Swapping side chains on a nanobody against a CheW-like protein

The target is the CheW-like domain-containing protein from Priestia koreensis: MLVNKSVIVKVGEEEFAIQVDYVISIERMQPYRRFPGPEGLLKGMMQVRGEVIPIMSLANYFGERHDKEEQEQRIVVIEYHHKVIGVIVDEATDVVTIEPTNVQKIQEMETVKLGERMIILLDVPSIINKAILS

The starting binder is a nanobody, numbered sequentially along its chain: QVQLVESGGGLVQAGGSLRLSCAASGITSRIVVMGWYRQAPGKERELVAGILISYGITYYADSVKGRFTISRDNAKNTVYLQMNSLKPEDTAVYYCAAITPRNIDFEYWGQGTQVTVSS

Backbone model:
């Protein structure tokens, strides 16, 4: 598979690339029904475009902290094999083309360097599967 | 156009178990979440448990986590609440509720079933 275009998102100081083929939409943060208890990977459920979807914390998945207050954050809606989830990010800034030859694997994660920016390629199938199985 | 009917309530001693059922009928194809709420006398209705139907994701209030289990009948629009290690503070009317895509708040409610836990 050739990685062509990806949406670049930020969570704290880290940048992640989400292949456009997985992206349904990018939404402004809106109120959502939170799951009770200690904060985990899944934070709750949200109504987006007429569907109710689970919402996950990319920050918690990678052990990061958000830079922005919740109301300033964005929801990136992604899909894999008919499962749709919303991913909370601080910003969704760019759409870039990632050349496959520039991708390297560091500590089990695929990354690419764009100038001084180190960008982690998000493994969407793994993220969605882990969110649903957790 | 959706009707929810609870069953399985009753009187049980502390430490005992009960299993509640909620059957959905009518135009059920658009139900995306089913769940259980409860209301004790003089208190506000509170969440107990819920399940996102197509995802199989379950969630629970802290007060019942580890003791209650929500599940779904694969062949029917029926959900269950298995309540174990019951305590007097679990005494309440238990309501089944359902969400459709149009409204993330629970849009349909059952009539409720009484659960009484004696010490």
């Amino acid at each position: 598979m050739l990685v062509n275009k990806s949406v670049i998102v930020k969570v704290g100081e880290e940048e992640f690339a989400i292949q456009v083929d997985y992206v349904i939409s990018i939404e402004r943060m809106q109120p959502y029904r939170r799951f009770p208890g200690p904060e985990g990977l899944l934070k709750g459920m949200m109504q987006v475009r007429g569907e109710v979807i689970p919402i996950m914390s990319l920050a918690n998945y990678f052990g990061e902290r958000h830079d922005k207050e919740e109301q300033e954050q964005r929801i990136v809606v992604i899909e894999y094999h008919h499962k749709v989830i919303g991913v909370i990010v601080d910003e969704a800034t760019d759409v870039v083309t990632i050349e496959p030859t520039n991708v390297q694997k560091i500590q089990e994660m695929e990354t690419v360097k764009l100038g001084e920016r180190m960008i982690i390629l998000l493994d969407v199938p793994s993220i969605i599967n882990k969110a649903i199985l957790s | 156009q959706v009707q929810l009917v609870e069953s399985g309530g009753g009187l049980v001693q502390a430490g005992g178990s009960l299993r509640l059922s909620c059957a959905a009928s009518g135009i059920t194809s658009r139900i995306v979440v089913m769940g259980w709420y409860r209301q004790a006398p003089g208190k506000e209705r509170e969440l107990v448990a819920g399940i996102l139907i197509s995802y199989g994701i379950t969630y629970y209030a802290d007060s019942v986590k580890g003791r209650f289990t929500i599940s779904r009948d694969n062949a029917k629009n029926t959900v269950y609440l298995q309540m174990n290690s019951l305590k007097p503070e679990d005494t309440a009317v238990y309501y089944c509720a359902a969400i459709t895509p149009r409204n993330i708040d629970f849009e349909y409610w059952g009539q409720g079933t009484q659960v009484t836990v004696s010490s």

All structures and outcomes here come from computer predictions rather than measurements, and real binding may differ.

Do the binder swaps Y59→W, R102→Q and N103→L reduce its predicted hold on the target?

Result: No, the predicted hold is about the same. In CDR2, W59 keeps the tyrosine's contacts with target F35 and M45 and adds P36. In CDR3, Q102 loses the backbone hydrogen bond to target Q47, and L103 makes no lasting contact. Binder L52 and I104 also give up some packing, so gains and losses may cancel. The starting design remains the parent, the best design so far.

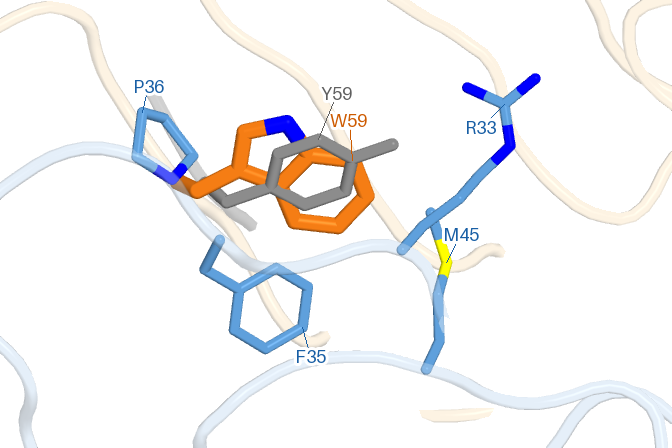
Y59→W beside target R33, F35, P36 and M45, with the old side chain gray, the new one orange and target residues blue. Dashes in these pictures mark polar contacts in a single prediction; some don't hold up in repeat predictions, and the text doesn't count them.

Do R30→S, Y59→F and P101→R make the binder stickier in the model?

Result: Yes, it is predicted to be stickier. F59, a tyrosine without the hydroxyl, keeps target F35 and trades M45 for P36 and L42, a greasy patch that plausibly suits a plain ring. In CDR3, R101 gives up proline's backbone bond to target Q47, but lies against E51 and pairs backbones with target V52. Its neighbor R102 gains a salt bridge to that same E51. Position 30, in CDR1, has no steady contact either way. The swaps share the credit, and this mutant becomes the parent.

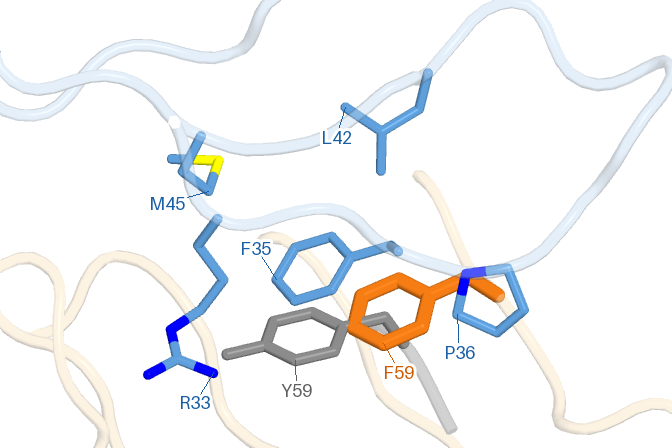
Y59→F beside target F35, P36, L42 and M45.

Is a mutant with T100→Y, R101→H and I104→V expected to bind more tightly than the parent?

Result: No, less tightly in the prediction. H101 only brushes target G50 and E51, losing arginine's packing and the backbone bond to target V52. The shorter V104 picks up target Q47 but loses M45 and the backbone bond to R33, while Y100 finds no partner. CDR3 seems to sit less snugly, and the parent stays.

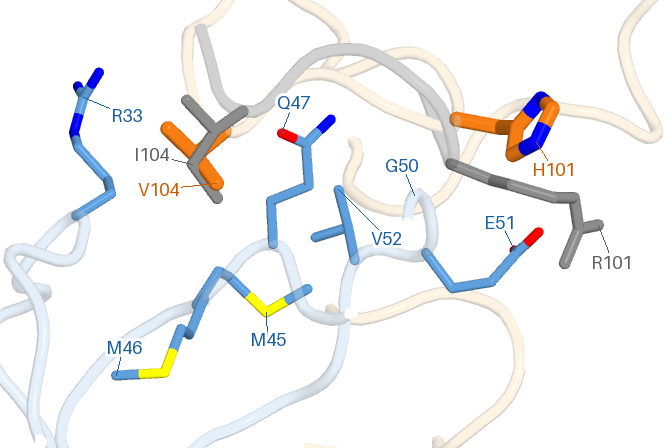
I104→V and R101→H near target R33, M45, E51 and V52.

Is the predicted effect of G56→I, R101→L and N103→W on affinity enhancing, neutral or detrimental?

Result: Strongly detrimental in the model, which cannot place the binder with confidence. Leucine removes the positive charge that lay against target E51. Binder G56 and N103 had little or no target contact, but bulky replacements could crowd the interface or distort their loops. These explanations remain guesses, and the swaps are dropped.

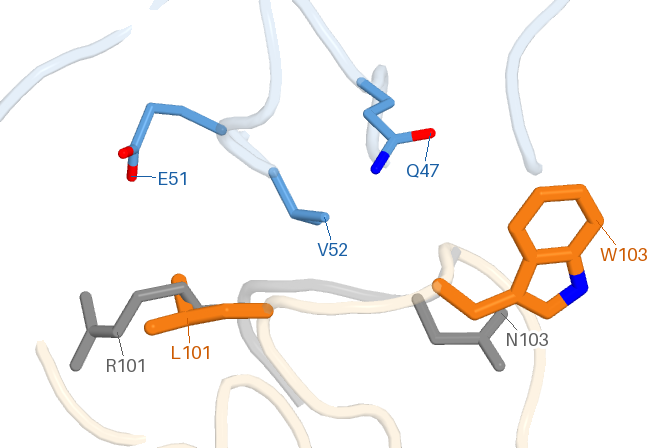
R101→L and N103→W near target Q47, E51 and V52.

Is there any predicted binding benefit from I99→P, R102→E and D105→G?

Result: None. They are a large predicted liability, leaving no reliable docked structure. In the parent, R102 forms a salt bridge with target E51, and D105 forms one with target R33. Reversing the first charge and erasing the second probably costs both pairings, and proline at the lightly contacting position 99 may bend CDR3. The parent stands.

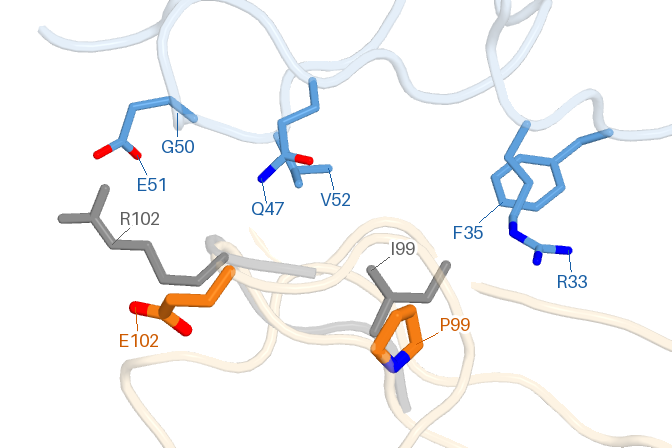
R102→E and I99→P laid onto the parent's pose, near target R33, Q47, G50 and E51.

Do Y55→P, T100→Y and I104→V loosen the modelled hold?

Result: Yes, the modelled hold is greatly reduced, and the binder's placement becomes uncertain. The parent's Y55, in CDR2, rests on target P54, K83 and I85 and hydrogen bonds to the backbone of V84. Proline lacks that reach and constrains the loop. The other swaps appeared earlier in a mutant that still docked, which casts suspicion on P55 without isolating it. Nothing is kept.

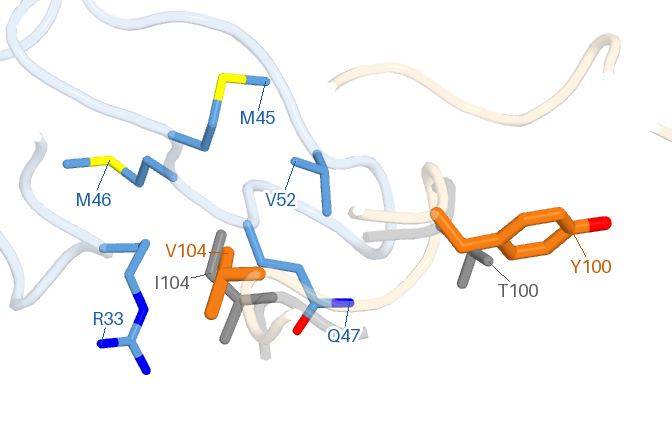
I104→V and T100→Y near target R33, M45, M46 and V52.

Are L52→I, Y55→F and F59→W predicted to make the binder stickier?

Result: No, far less sticky by prediction, with no trustworthy arrangement of the complex. All these CDR2 swaps look mild. Isoleucine reshapes the side chain that rested on target L42, M45 and P54, F55 lacks the hydroxyl that could bond to target V84, and tryptophan enlarges the ring beside target F35. The old contacts do not explain so large a drop. The parent is retained.

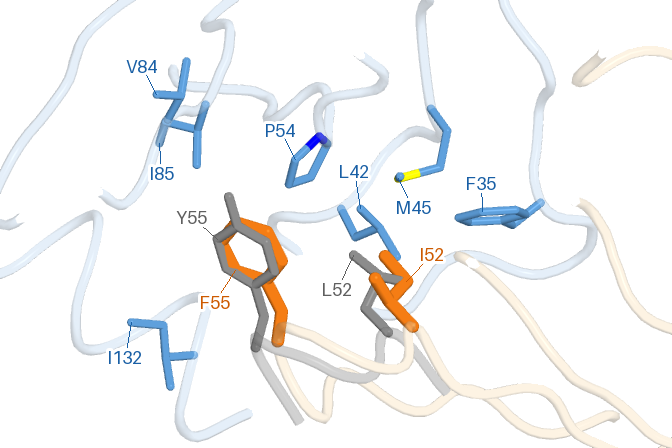
Y55→F and L52→I near target L42, M45, P54 and V84.

Does the mutant with Y55→D, G56→F and D105→Y bind more tightly than the parent in the model?

Result: No, it is predicted to bind much less tightly and has no dependable pose. Aspartate brings a short, charged side chain to the largely nonpolar site by target P54 and I85. F56 adds bulk where glycine allowed flexibility, and Y105 has no charge to offer target R33. Any of these could matter, and none goes forward.

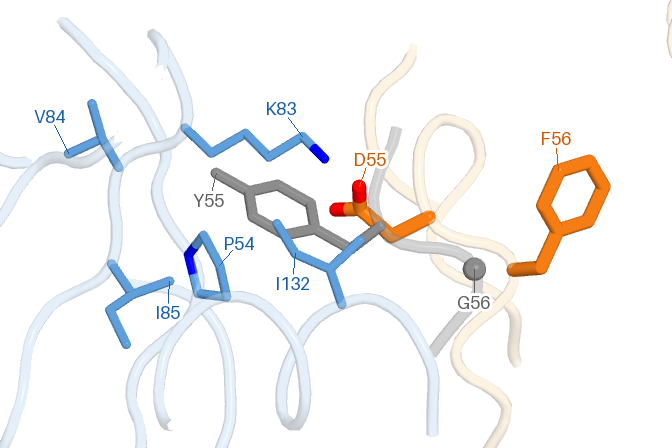
Y55→D and G56→F near target P54, K83, V84 and I85.

How do F59→V, R101→N and R102→Q rate for computed affinity: enhancing, neutral or detrimental?

Result: Detrimental, as computed. V59 merely grazes target F35 and L42, where the ring packed well. N101 makes a backbone bond to target Q47 but loses the contacts with target E51 and V52. Q102 loses the E51 salt bridge and the bonds to Q47 and G50. R102→Q was part of a neutral mutant before that bridge existed, so it may cost more now. The parent is unchanged.

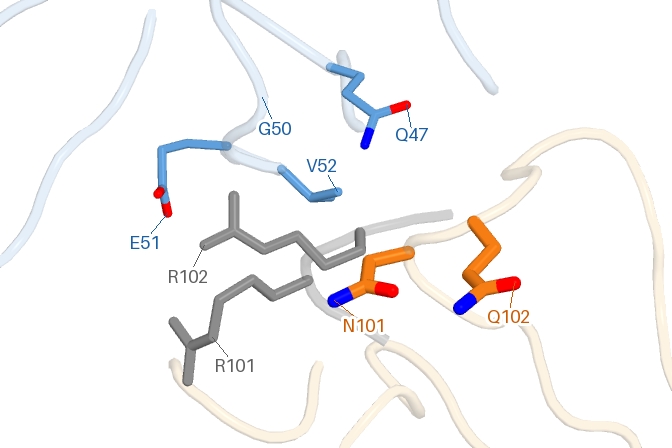
R101→N and R102→Q near target Q47, G50, E51 and V52.

Does the model find any binding benefit in Y55→V, F59→V and I104→S?

Result: None. It predicts a severe liability and settles on no convincing pose. Each swap shrinks a side chain that packed against the target: Y55 on P54 and I85, F59 on F35, P36 and L42, and I104 on M45, M46 and V52. Removing so much nonpolar surface together is a likely cause. The mutant is set aside.

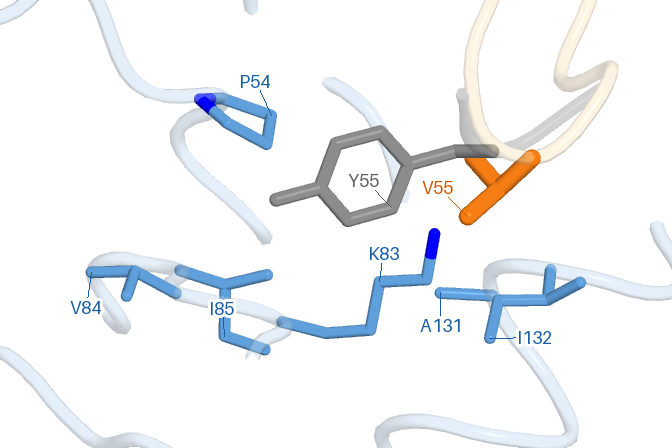
Y55→V laid onto the parent's pose, near target P54, K83 and I85.

Do L52→V, Y55→F and I57→S weaken the expected hold on the target?

Result: No, the hold is expected to become firmer. F55 loses the hydrogen bond to target V84 but keeps P54, K83 and I85 and adds A131 and I132, in a helix. S57 exchanges isoleucine's packing for a hydrogen bond to the backbone of target A131. The binder's new V52 keeps target L42 while releasing M45 and P54. Y55→F fared badly with other partners, so context matters, and perhaps smaller neighbors let the ring settle. This is the new parent.

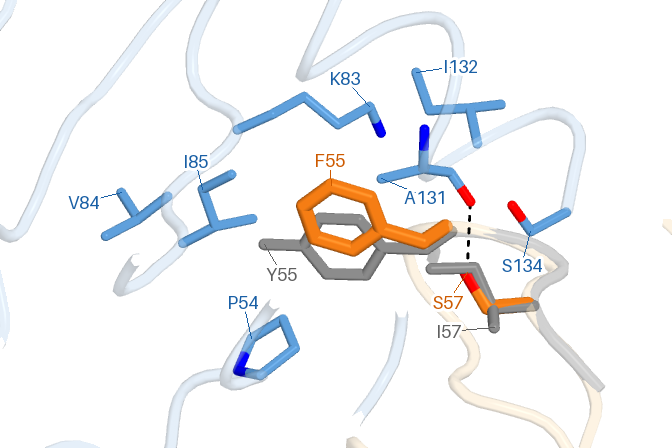
Y55→F and I57→S near target P54, I85, A131 and I132.

Do V33→Y, F55→I and N103→Q make for a stickier binder in the prediction?

Result: No, the predicted binder is far less sticky, although it still docks. In CDR1, Y33 keeps target F35 but loses M45. I55 gains target L42 and loses I132, and Q103 has no lasting contact. Binder S54 also loses its backbone bond to target K83, and D105 its salt bridge to target R33. Losses so widely spread suggest that the whole binder sits differently. The parent stays.

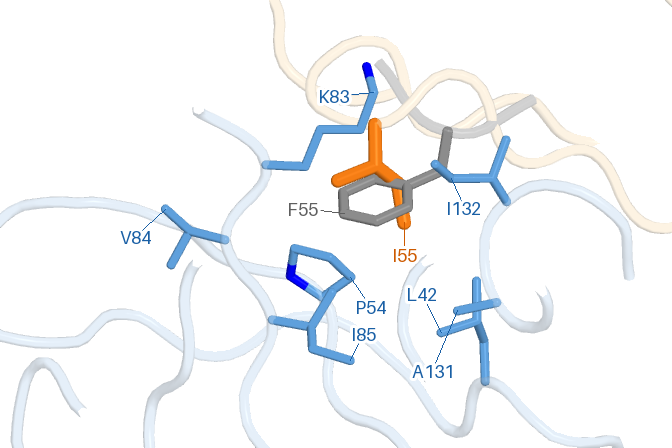
F55→I among target L42, P54, I85, A131 and I132.

With S54→D, R102→T and N103→I, is the binder predicted to bind more tightly than the parent?

Result: No, less tightly in the model. In CDR2, D54 keeps serine's backbone bond to target K83 without forming a salt bridge. T102 retains the backbone bond to target Q47 but loses arginine's links to G50 and E51, a plausible cost. I103 only skims the target, and binder I104 loses its backbone bond to target R33. These swaps are discarded.

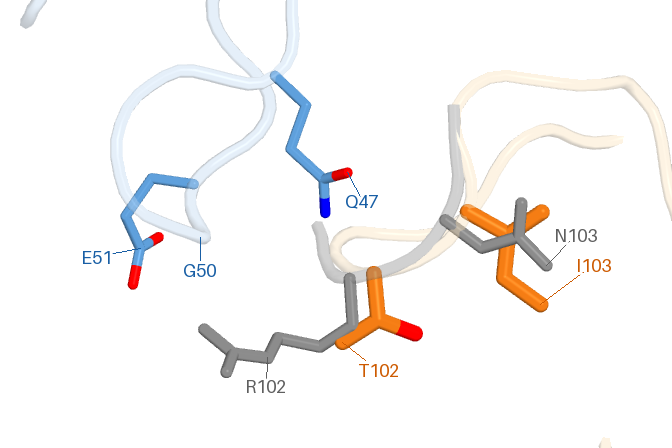
R102→T and N103→I near target Q47, G50 and E51.

Are M34→I, S54→E and N103→S enhancing, neutral or detrimental for predicted affinity?

Result: Enhancing, according to the prediction. E54 replaces serine's backbone bond with packing and a salt bridge to target K83, its extra carbon perhaps supplying the reach that aspartate lacked. I34, in CDR1, makes no steady contact, and S103 stays as peripheral as asparagine. Binder I104 gains target Y32 and Q47, and framework A61 meets target P36, though binder V32 and R101 lose contacts. The new bridge is a likely contributor but is not tested alone. All the swaps pass into the parent.

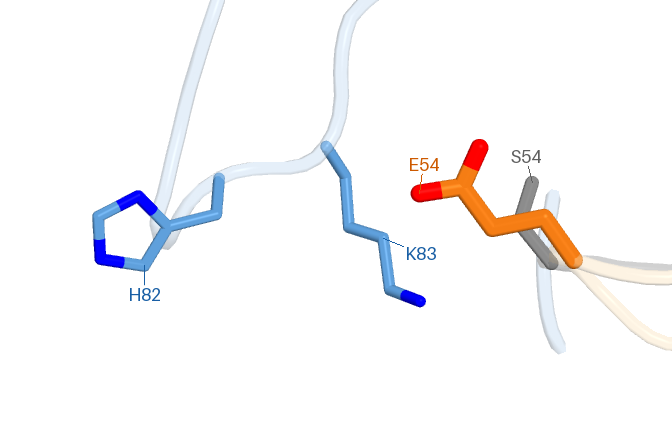
S54→E beside target H82 and K83.

Is any binding benefit expected from E54→Q, T100→N and S103→P?

Result: None. They are a heavy predicted liability, and the docking becomes unreliable. Glutamine matches glutamate's length but lacks the charge that paired with target K83. Binder positions 100 and 103 hardly met the target, though proline could reshape CDR3 just before I104. The causes cannot be separated, and the parent remains.

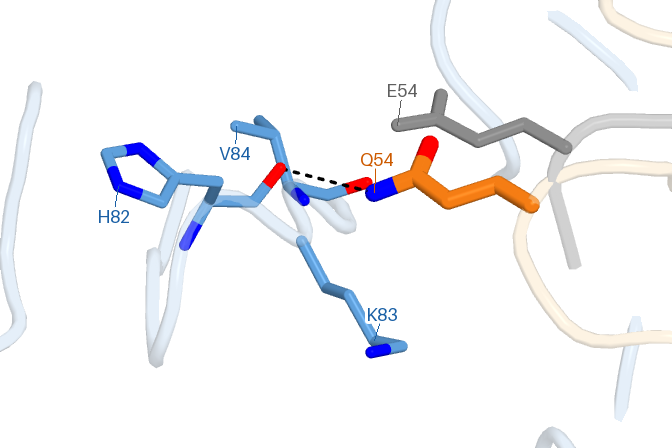
E54→Q beside target H82, K83 and V84.

Do F55→P, I99→L and D105→S reduce the computed hold?

Result: Yes, the computed hold falls sharply, with no well-defined complex. Proline removes the ring that spanned target P54, I85, A131 and I132, and serine cannot form a salt bridge with target R33. Both look more costly than the modest change at the barely engaged position 99. The mutant is not kept.

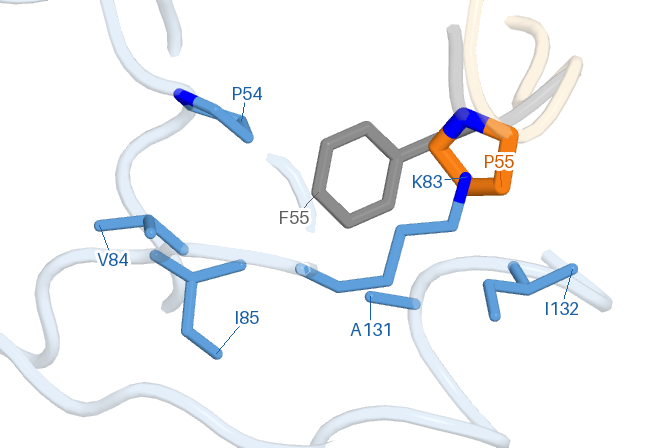
F55→P laid onto the parent's pose, near target P54, I85, A131 and I132.

Do V33→L, E54→D and D105→Y make the modelled binder stickier?

Result: No, it is modelled as far less sticky and cannot be positioned confidently. Leucine may crowd the spot where valine met target F35 and M45. D54 may fall short of pairing with target K83, and Y105 removes the charge facing target R33. The parent is kept.

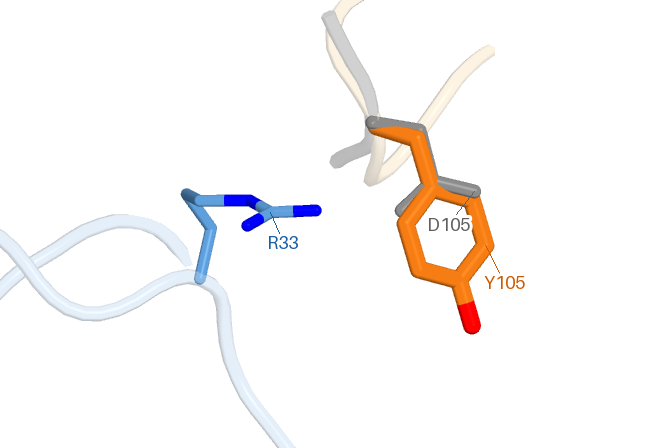
D105→Y laid onto the parent's pose, beside target R33.

The best design overall carries R30→S, M34→I, L52→V, S54→E, Y55→F, I57→S, Y59→F, P101→R and N103→S. It has a confidently modelled interface and far better predicted binding than the start: QVQLVESGGGLVQAGGSLRLSCAASGITSSIVVIGWYRQAPGKERELVAGIVIEFGSTFYADSVKGRFTISRDNAKNTVYLQMNSLKPEDTAVYYCAAITRRSIDFEYWGQGTQVTVSS

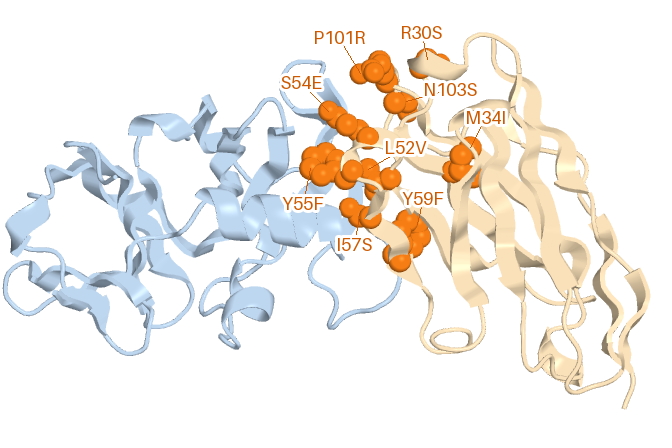
The final complex, with the target pale blue, the binder pale orange and side chains that differ from the start as orange spheres.

For this target, the predictions favor nonpolar packing backed by well-placed charges. Binder F55 covers target P54, K83, I85, A131 and I132, while F59 covers F35, P36 and L42. Compact valines at binder positions 33 and 52 meet target M45, and I104 packs across target Y32, R33, M45 to Q47 and V52. The favored acids are E54 for target K83 and D105 for target R33. A small polar S57 bonds to the backbone of target A131. Arginines at 101 and 102 are also favored, although their contacts with target E51 are not evident in the final model.

The predictions argue against nonaromatic residues at 55, valine at 59, smaller side chains at 104, bulk at 33 or 56, and replacing D105. Since swaps always came in groups, these are recurring patterns rather than isolated effects.